Target, shikimate kinase from Anthocerotibacteraceae: MLKNSNVYLIGMMGAGKTAVGRLLARRLGYQFFDTDTVMKQATGQTITQLFAQGEASFRALETQVLQQLAPYPRLVVATGGGIVLARENWAQLHSGLVVWLDAPVDLLWQRVSPDIEARPLAQAGLEHFTQMFNQRVSLYRQADVIIDGAGSVEEVCIRTLQGIQERIEQDRPYIEEHLGR

Starting binder, a nanobody, with both chains numbered sequentially from their first residue: DVQLVESGGGSVQAGGSLRLSCAASGKTSSIYIMGWFRQAPGKEREGVAAGYTGSGRTYYADSVKGRFTVSLDNAENTVYLQMNSLKPEDTALYYCAASLSLLLIPGLWPNYDYWGQGTQVTVSS

A model of the two together, with the target as the first chain:
């Protein structure tokens, strides 16, 4: 078992982090947070409105949310697709277990394009979306667990639970020494 | 710096109502959460209600749910606490507080960064 360690879901927009994360938290008996939702609730603004004020200020707010969540135990946190871009975020992410919900870029695009107005980084079209994915994929690979995000929310959640358990069993001496406290 | 000024306290009979106000001034753009706390004589300070200034989403202590309501006036930078069906147990010094935190977590009343001087509420039987 995770011994109260947080679980951080990373991956591109459209990967299902919020839906899978909410179900995963229920199965673990953890609380669920979505960094974008926290920013919306705190500011009263949409993600598009926050981005319109500048990407740098958006990333700073995103980092603050992550930093404030990290000291709490037993959280599942769905993160924005760009959470991996700031080096300082990795200190917080690695204080828990990092899970990448992976999917082919075309599938991700099919999931985001119907709701594109809510997703400012996707509004520049498929070619830009693909470039963004390609620029981030090496960062996503730094996750502790990589999960195939294709299929239903329930199927992905089951894969995620299994992947977490397998990682904990493989890393038991390390986790007990450094993370399992 | 953020400055908080409460008003609206007073004496009321049990079953009555009062409305507290908290006017915020200064660098309020960094304040995402405001809350109301109270302290009765000889007791520890306890959380009463809190809310996001942006969205208006609110959280209440179990002892006041259904009787107290937090509301926000962004044009006046003012947070209100409407207190209905008051009980003698509600007698306390009520504080407005503001937090640099972005997290409003149910069941948790973290330390807040800025505090008002408090306004007395007295409920007689």

Every structure and every binding outcome below came out of a computer, and nothing here was measured at the bench.

### Mutant 1: p.Leu102Pro

p.Leu102Pro, in CDR3, made the starting design less likely to bind, by the model, so the start remained the running best. Leu102 had sat against the target's Leu61, Gln64, Val65 and Gln68, and its backbone hydrogen-bonded to Gln68. Pro102 still touched Leu61, Gln64 and Val65, but both contacts with Gln68 were gone. Nearby, the binder's Leu103 picked up Phe33, while Gly54 lost its backbone pairing with target Ala42. The likeliest reason for the drop is the missing hydrogen bond, since the greasy contacts mostly survived.

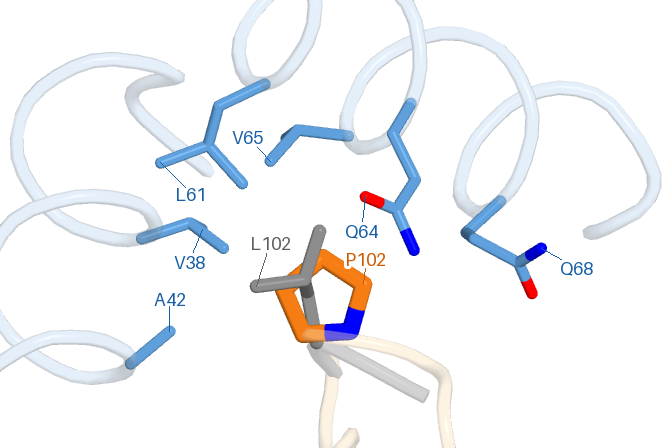
Close-up of p.Leu102Pro, with the old side chain in gray, the new one in orange, and target residues Val38, Ala42, Leu61, Gln64, Val65 and Gln68 in blue. Dashes in these pictures mark polar contacts in a single prediction; the description keeps to bonds found in a majority of the models.

### Mutant 2: p.Ser55Pro

p.Ser55Pro, in CDR2, was predicted to diminish binding severely, and it was dropped. Ser55 had been tied to target Gln41 in three ways: a backbone-to-backbone hydrogen bond, a second one from its side chain to the Gln41 backbone, and direct packing. Pro55 had none of these and rested on Gly44 instead. Gly54 again lost its bond with Ala42, though Leu102 gained a contact there. Proline's side chain has no polar group, so it could not replace serine's hydrogen bond, which probably explains part of the loss.

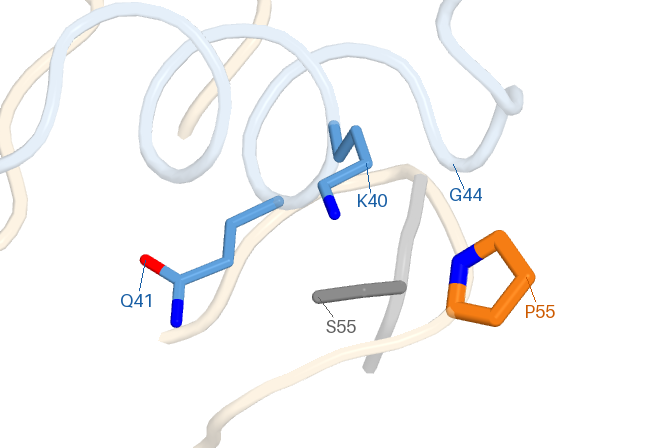
Close-up of p.Ser55Pro with target residues Lys40, Gln41 and Gly44.

### Mutant 3: p.Tyr32Met + p.Ser101Gln + p.Leu102Val + p.Leu103Phe

p.Tyr32Met + p.Ser101Gln + p.Leu102Val + p.Leu103Phe was far inferior by the score, leaving the start in place. In the running best, Tyr32 of CDR1 lay on target Ala42 and Thr43. In CDR3, Ser101 hydrogen-bonded to Gln68, Leu102 covered Leu61 through Gln68, and Leu103 filled the area around Val38, Gln68, Leu69 and Tyr72. With all four changed, the model could not settle on a trustworthy placement, so no new contacts can be read. Three neighboring CDR3 side chains changed size at once, which may have spoiled the fit, but the mutant cannot say which one mattered.

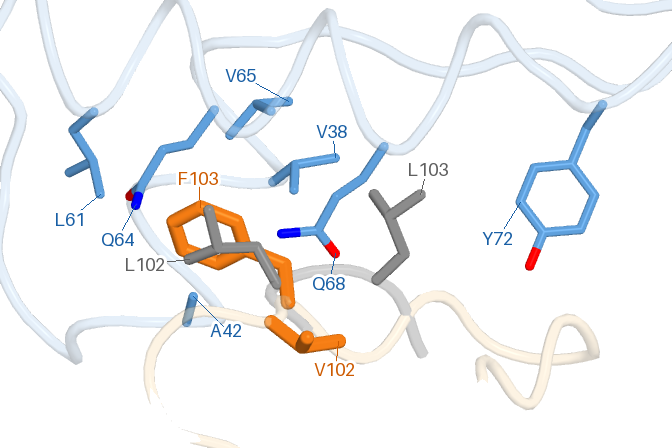
Close-up of p.Leu102Val and p.Leu103Phe with target residues Val38, Ala42, Leu61, Gln64, Val65, Gln68 and Tyr72.

### Mutant 4: p.Thr53Leu + p.Arg57Thr

p.Thr53Leu + p.Arg57Thr was expected to be a stronger binder than the start, and it became the running best. Both positions are in CDR2. Thr53 had only grazed target Ala42, and Leu53 had no lasting contact at all. Arg57 had lain along Gln41, whereas the shorter Thr57 just brushed it. The bond between Gly54 and Ala42 disappeared too. On paper the interface shrank, so the contacts don't explain the gain, and the two mutations were not separated.

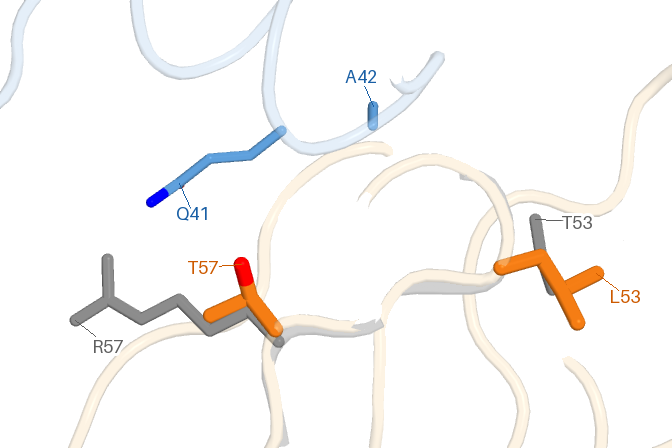
Close-up of p.Thr53Leu and p.Arg57Thr with target residues Gln41 and Ala42.

### Mutant 5: p.Leu103Val + p.Ile105Leu

p.Leu103Val + p.Ile105Leu came out level with the running best by the score, and was not carried forward. Leu103 had reached target Val38, Gln68, Leu69 and Tyr72; the smaller Val103 kept only Gln68 and Leu69. Leu105 held the same two partners as Ile105, Phe33 and Tyr72, and Leu102 added a contact with Ala42. Every swap here was one aliphatic side chain for another, which probably kept the change mild.

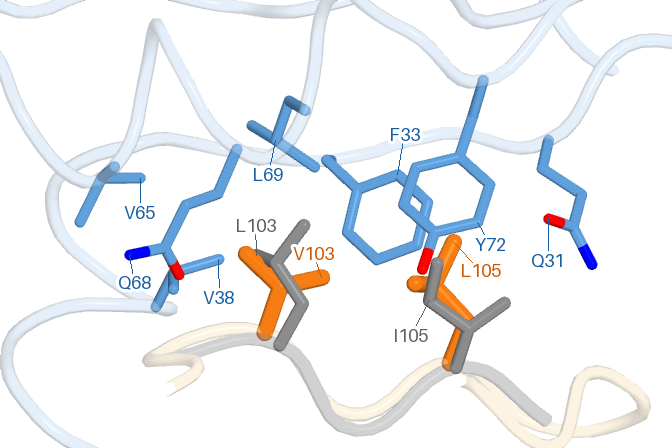
Close-up of p.Leu103Val and p.Ile105Leu with target residues Gln31, Phe33, Val38, Val65, Gln68, Leu69 and Tyr72.

### Mutant 6: p.Gly54Ala

p.Gly54Ala, in CDR2, was predicted to boost binding and replaced the running best. Gly54 had only skimmed the target's Gln41 to Gly44 stretch, while Ala54 settled against Thr43. Elsewhere, the backbone of the binder's Pro106 gained a hydrogen bond to Gln31, and Ser55 lost its backbone pairing with Gln41 but kept its side-chain bond there. As this was a single mutation, the gain belongs to it. The added methyl group, small enough to fit against Thr43, is a reasonable explanation.

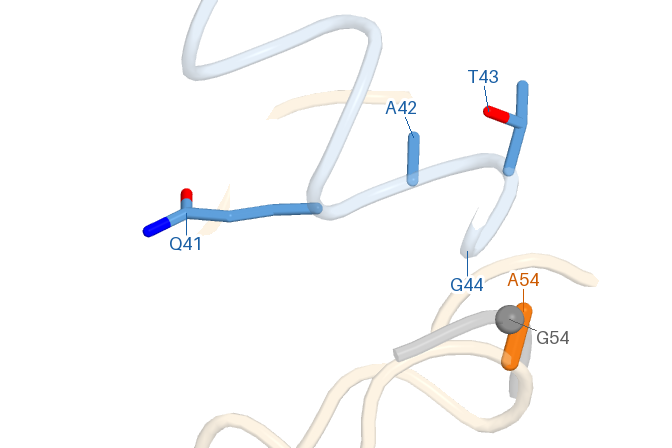
Close-up of p.Gly54Ala with target residues Gln41, Ala42, Thr43 and Gly44.

### Mutant 7: p.Tyr32Ile + p.Tyr52Gln + p.Ser101Leu + p.Leu103Thr

p.Tyr32Ile + p.Tyr52Gln + p.Ser101Leu + p.Leu103Thr was much less likely to bind, by the model, and the running best stood. Before the change, Tyr32 touched target Ala42, Tyr52 of CDR2 covered Gln41 and Ala42, Ser101 hydrogen-bonded to Gln68, and Leu103 packed against Val38, Gln68, Leu69 and Tyr72. Afterwards the complex had no reliable placement. Two aromatic rings were lost together with a greasy CDR3 side chain, a plausible cause, although the blame cannot be divided.

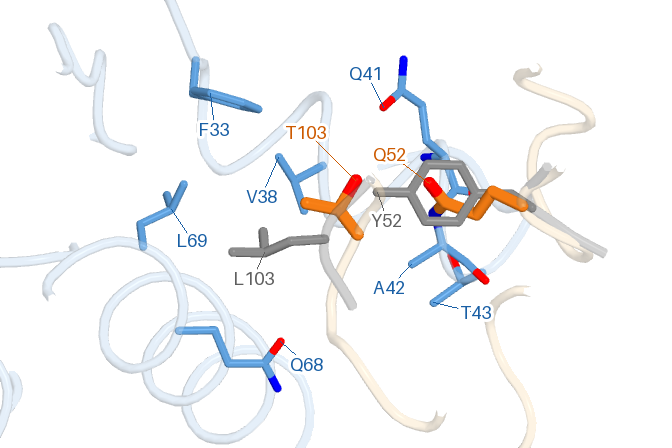
Close-up of p.Tyr52Gln and p.Leu103Thr, laid onto the earlier design's pose, with target residues Phe33, Val38, Gln41, Ala42, Thr43, Gln68 and Leu69.

### Mutant 8: p.Tyr52Asn + p.Leu103Asn + p.Leu104Phe + p.Ile105Met

p.Tyr52Asn + p.Leu103Asn + p.Leu104Phe + p.Ile105Met was expected to be a far weaker binder, and it was set aside. Tyr52 and Leu103 had the roles just described, Ile105 rested on target Phe33 and Tyr72, and Leu104 only grazed Phe33. None of the replacements could be placed with confidence. Asn103 would put a polar group where leucine had faced Val38 and Leu69, a likely handicap, but three other mutations came with it.

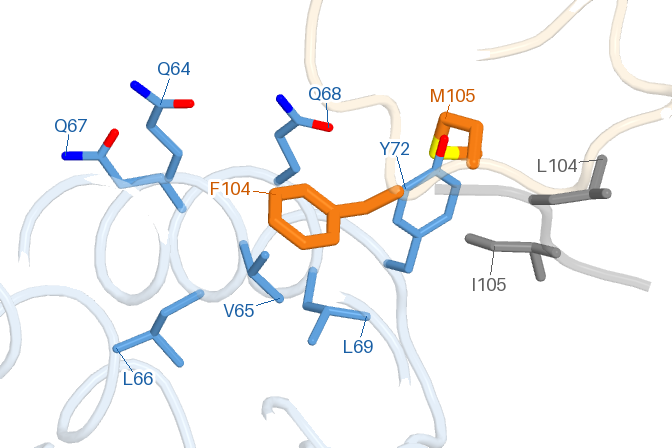
Close-up of p.Leu104Phe and p.Ile105Met, laid onto the earlier design's pose, with target residues Gln64, Val65, Leu66, Gln67, Gln68, Leu69 and Tyr72.

### Mutant 9: p.Ser55Trp + p.Pro106Asn

p.Ser55Trp + p.Pro106Asn was predicted to diminish binding sharply, so the running best did not change. This time the new contacts were readable. Trp55 spread over target Ala42, Thr43 and Leu61, but gave up serine's hydrogen bond to the Gln41 backbone. Asn106 made no steady contact, and the Pro106 backbone bond to Gln31 was gone. Thr57 and Tyr59 formed new hydrogen bonds to the backbone of residues 41 to 43, yet Tyr32 lost Ala42, Tyr52 lost Gln41 and Ala54 lost Thr43. Tryptophan is far bulkier than serine and probably pushed its neighbors aside.

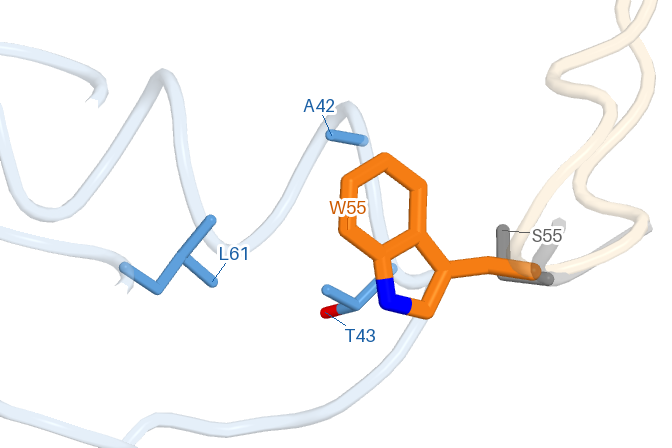
Close-up of p.Ser55Trp, with the old binder laid onto the new pose, and target residues Ala42, Thr43 and Leu61.

### Mutant 10: p.Tyr52Gln + p.Ser55Asn + p.Leu102Gln + p.Ile105Tyr

p.Tyr52Gln + p.Ser55Asn + p.Leu102Gln + p.Ile105Tyr was far inferior by the score and went no further. It altered four working positions: Tyr52 on target Gln41 and Ala42, Ser55 bonded to the Gln41 backbone, Leu102 over Leu61 to Gln68, and Ile105 on Phe33 and Tyr72. The model lost its confident placement. Glutamine is a poor match for the greasy Leu61 and Val65 beneath Leu102, which may have contributed, but nothing here isolates it.

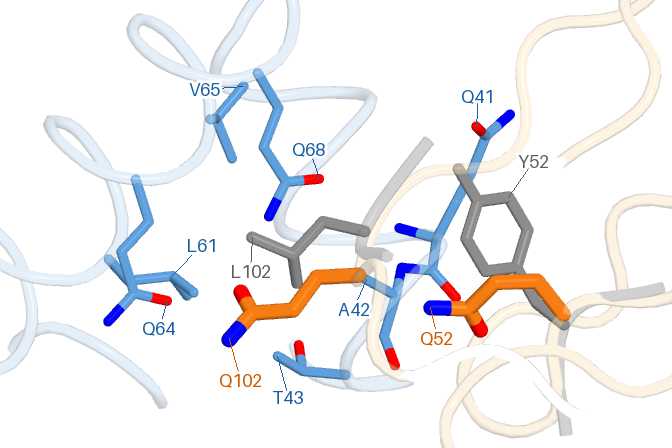
Close-up of p.Tyr52Gln and p.Leu102Gln, laid onto the earlier design's pose, with target residues Gln41, Ala42, Thr43, Leu61, Gln64, Val65 and Gln68.

### Mutant 11: p.Leu102Asp + p.Leu104Phe

p.Leu102Asp + p.Leu104Phe was much less likely to bind, by the model, and the running best was kept. Leu102 was a main CDR3 contact, packed on target Leu61, Gln64, Val65 and Gln68, while Leu104 barely met Phe33. Neither new side chain had a dependable position. A negative charge facing Leu61 and Val65 is the more obvious suspect, though Phe104 was not tested apart from it.

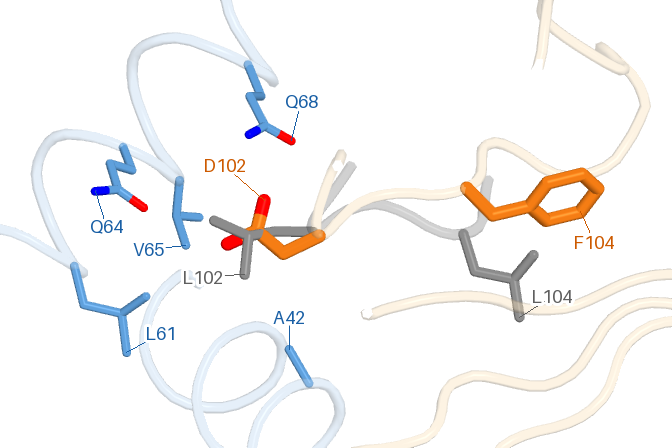
Close-up of p.Leu102Asp and p.Leu104Phe, laid onto the earlier design's pose, with target residues Ala42, Leu61, Gln64, Val65 and Gln68.

### Mutant 12: p.Tyr32Arg + p.Leu103Ile + p.Leu108Arg + p.Pro110Tyr

p.Tyr32Arg + p.Leu103Ile + p.Leu108Arg + p.Pro110Tyr was predicted to boost binding, and it became the running best. Arg32 merely skimmed target Ala42, where Tyr32 had packed. Ile103 kept Gln68, Leu69 and Tyr72 but let go of Val38. Leu108 had leaned on Tyr72; Arg108 instead hydrogen-bonded to Gln31 and to the backbone of Pro73, despite lying near the like-charged Arg74. Tyr110 packed on Tyr72, which Pro110 had scarcely met. Thr57 and Tyr59 also gained contacts with Gln41, and Leu102 with Ala42. The added polar and aromatic contacts in CDR3 probably helped, but the credit is shared among four mutations.

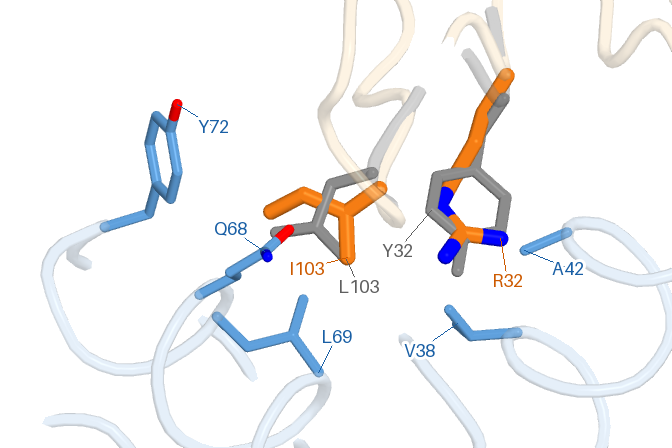
Close-up of p.Tyr32Arg and p.Leu103Ile with target residues Val38, Ala42, Gln68, Leu69 and Tyr72.

### Mutant 13: p.Arg108Lys

p.Arg108Lys was neither better nor worse than the running best by the score, and it was not adopted. Lys108 lost both of arginine's hydrogen bonds, to target Gln31 and to the Pro73 backbone, and stayed close to the like-charged Arg74. Ile103 also lost its contact with Tyr72. Since the score hardly moved, those two hydrogen bonds probably add little to the prediction. The positive charge was the same in both versions.

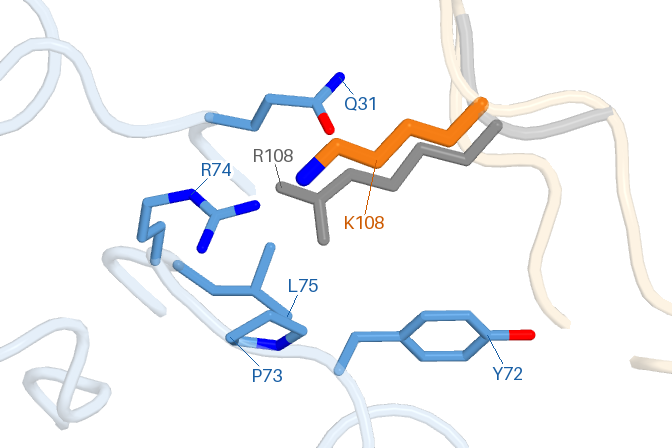
Close-up of p.Arg108Lys with target residues Gln31, Tyr72, Pro73, Arg74 and Leu75.

### Mutant 14: p.Arg32Lys + p.Tyr52Leu + p.Leu102Met + p.Leu104Gly

p.Arg32Lys + p.Tyr52Leu + p.Leu102Met + p.Leu104Gly was expected to be a far weaker binder, and the running best held. Arg32 and Leu104 were only marginal contacts, with target Ala42 and Phe33. Tyr52 and Leu102 did much more, covering Gln41 and Ala42 on one side and Ala42 through Gln68 on the other. No confident arrangement survived. Losing the aromatic ring at 52 may have mattered, since leucine cannot replace it, but the mutations were not tested separately.

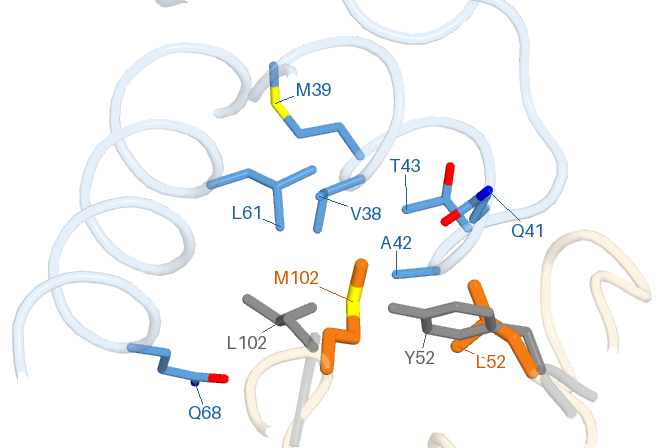
Close-up of p.Tyr52Leu and p.Leu102Met, laid onto the earlier design's pose, with target residues Val38, Met39, Gln41, Ala42, Thr43, Leu61 and Gln68.

### Mutant 15: p.Tyr52Gly + p.Ser55Thr + p.Ile103Leu + p.Asn111Ser

p.Tyr52Gly + p.Ser55Thr + p.Ile103Leu + p.Asn111Ser was far inferior by the score and was discarded. Tyr52 had covered target Gln41 and Ala42, Ser55 had bonded to the Gln41 backbone, Ile103 had packed on Gln68, Leu69 and Tyr72, and Asn111 had hydrogen-bonded to Tyr72. Their replacements had no reliable placement. Glycine leaves nothing to cover Gln41 and Ala42, a probable weakness. Leu103 is a less likely culprit, as earlier running bests carried it.

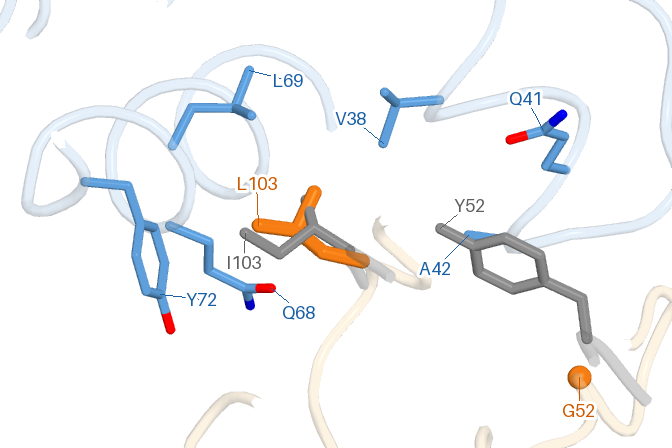
Close-up of p.Tyr52Gly and p.Ile103Leu with target residues Val38, Gln41, Ala42, Gln68, Leu69 and Tyr72.

### Mutant 16: p.Thr57Val + p.Leu100Ser + p.Ile103Leu + p.Leu104Ala

p.Thr57Val + p.Leu100Ser + p.Ile103Leu + p.Leu104Ala was predicted to diminish binding drastically, and the running best stayed. Only two of these positions had been doing much: Thr57 packed on target Gln41, and Ile103 on Gln68, Leu69 and Tyr72. Leu104 just grazed Phe33, and Leu100 had no steady contact. The placement was nonetheless lost, and the earlier contacts don't account for so large a fall.

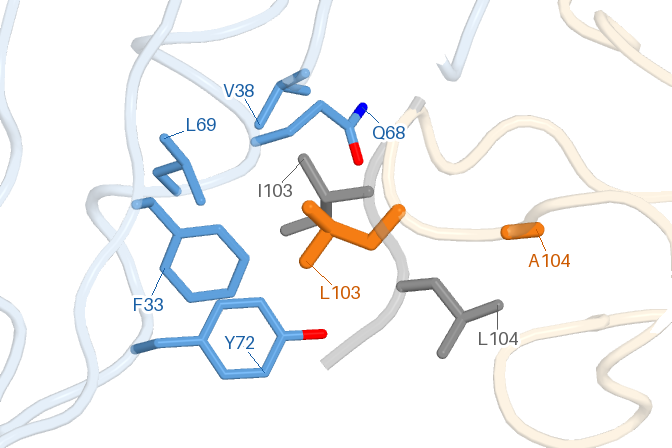
Close-up of p.Ile103Leu and p.Leu104Ala with target residues Phe33, Val38, Gln68, Leu69 and Tyr72.

### Mutant 17: p.Ala54Ser + p.Ser55Asp + p.Leu102Pro + p.Arg108Leu

p.Ala54Ser + p.Ser55Asp + p.Leu102Pro + p.Arg108Leu was much less likely to bind, by the model, and was rejected. Ala54 had sat on target Thr43, Ser55 had bonded to the Gln41 backbone, Leu102 had run from Ala42 to Gln68, and Arg108 had bonded to Gln31 and the Pro73 backbone. The new complex had no trustworthy pose. Pro102 had already scored worse alone in the starting design, so it probably hurt here too, but its share is unknown.

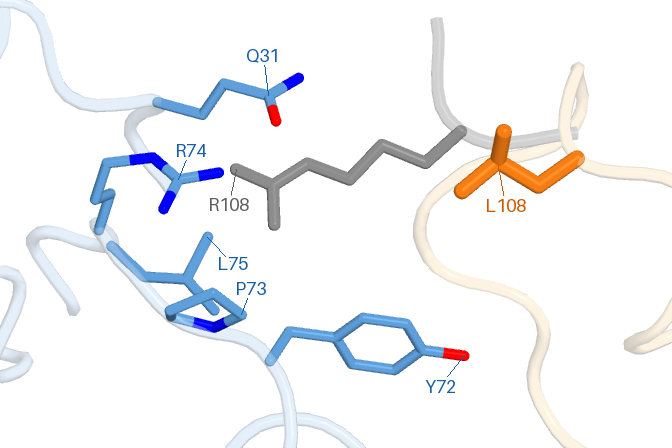
Close-up of p.Arg108Leu, laid onto the earlier design's pose, with target residues Gln31, Tyr72, Pro73, Arg74 and Leu75.

### The overall best

Mutant 12 was the overall best, far superior to the start by the score. It carries p.Tyr32Arg, p.Thr53Leu, p.Gly54Ala, p.Arg57Thr, p.Leu103Ile, p.Leu108Arg and p.Pro110Tyr.

Best design: DVQLVESGGGSVQAGGSLRLSCAASGKTSSIRIMGWFRQAPGKEREGVAAGYLASGTTYYADSVKGRFTVSLDNAENTVYLQMNSLKPEDTALYYCAASLSLILIPGRWYNYDYWGQGTQVTVSS

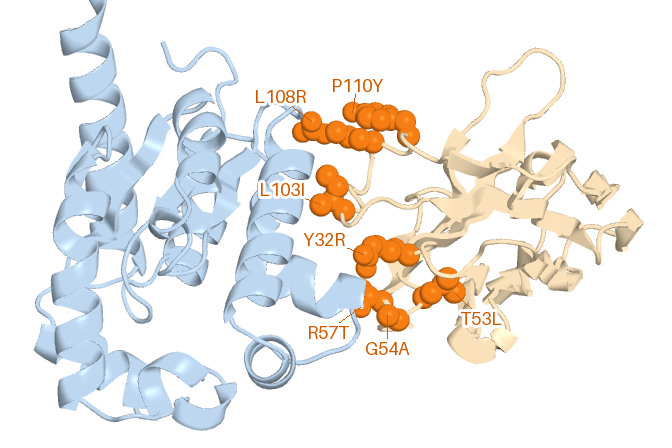
The whole final complex, with the target in pale blue, the binder in pale orange, and the side chains that differ from the start as orange spheres.

### What this target wants from a binder

The predictions favor a greasy CDR3 ridge over the target's Leu61, Val65, Gln68, Leu69 and Tyr72. Position 102 is best left as leucine: proline alone was worse, and valine, glutamine, aspartate and methionine all appeared in mutants that failed badly, though never alone. Position 103 seems to want a medium-sized aliphatic side chain. Leucine, isoleucine and valine all occurred in designs that held up, while phenylalanine, threonine and asparagine occurred only in failures. At 105, isoleucine or leucine suits Phe33 and Tyr72.

In CDR2, a small polar serine at 55 fits the Gln41 backbone. Proline there was very costly by itself, and every other replacement came in a failed group. Alanine at 54 is the clearest single gain. Tyr52 is worth keeping over Gln41 and Ala42, since all five mutants that replaced it fell far behind, always with other changes present.

Around Tyr72 and Pro73, a positive side chain at 108 and tyrosine at 110 belong to the best design, but arginine's exact hydrogen bonds look dispensable. Threonine at 57 and leucine at 53 came in together with a gain the contacts don't explain.

The predictions advise against proline at 102 or 55 and, less certainly, against polar or charged groups in the CDR3 ridge, bulk at 55, and changing several contact residues at once.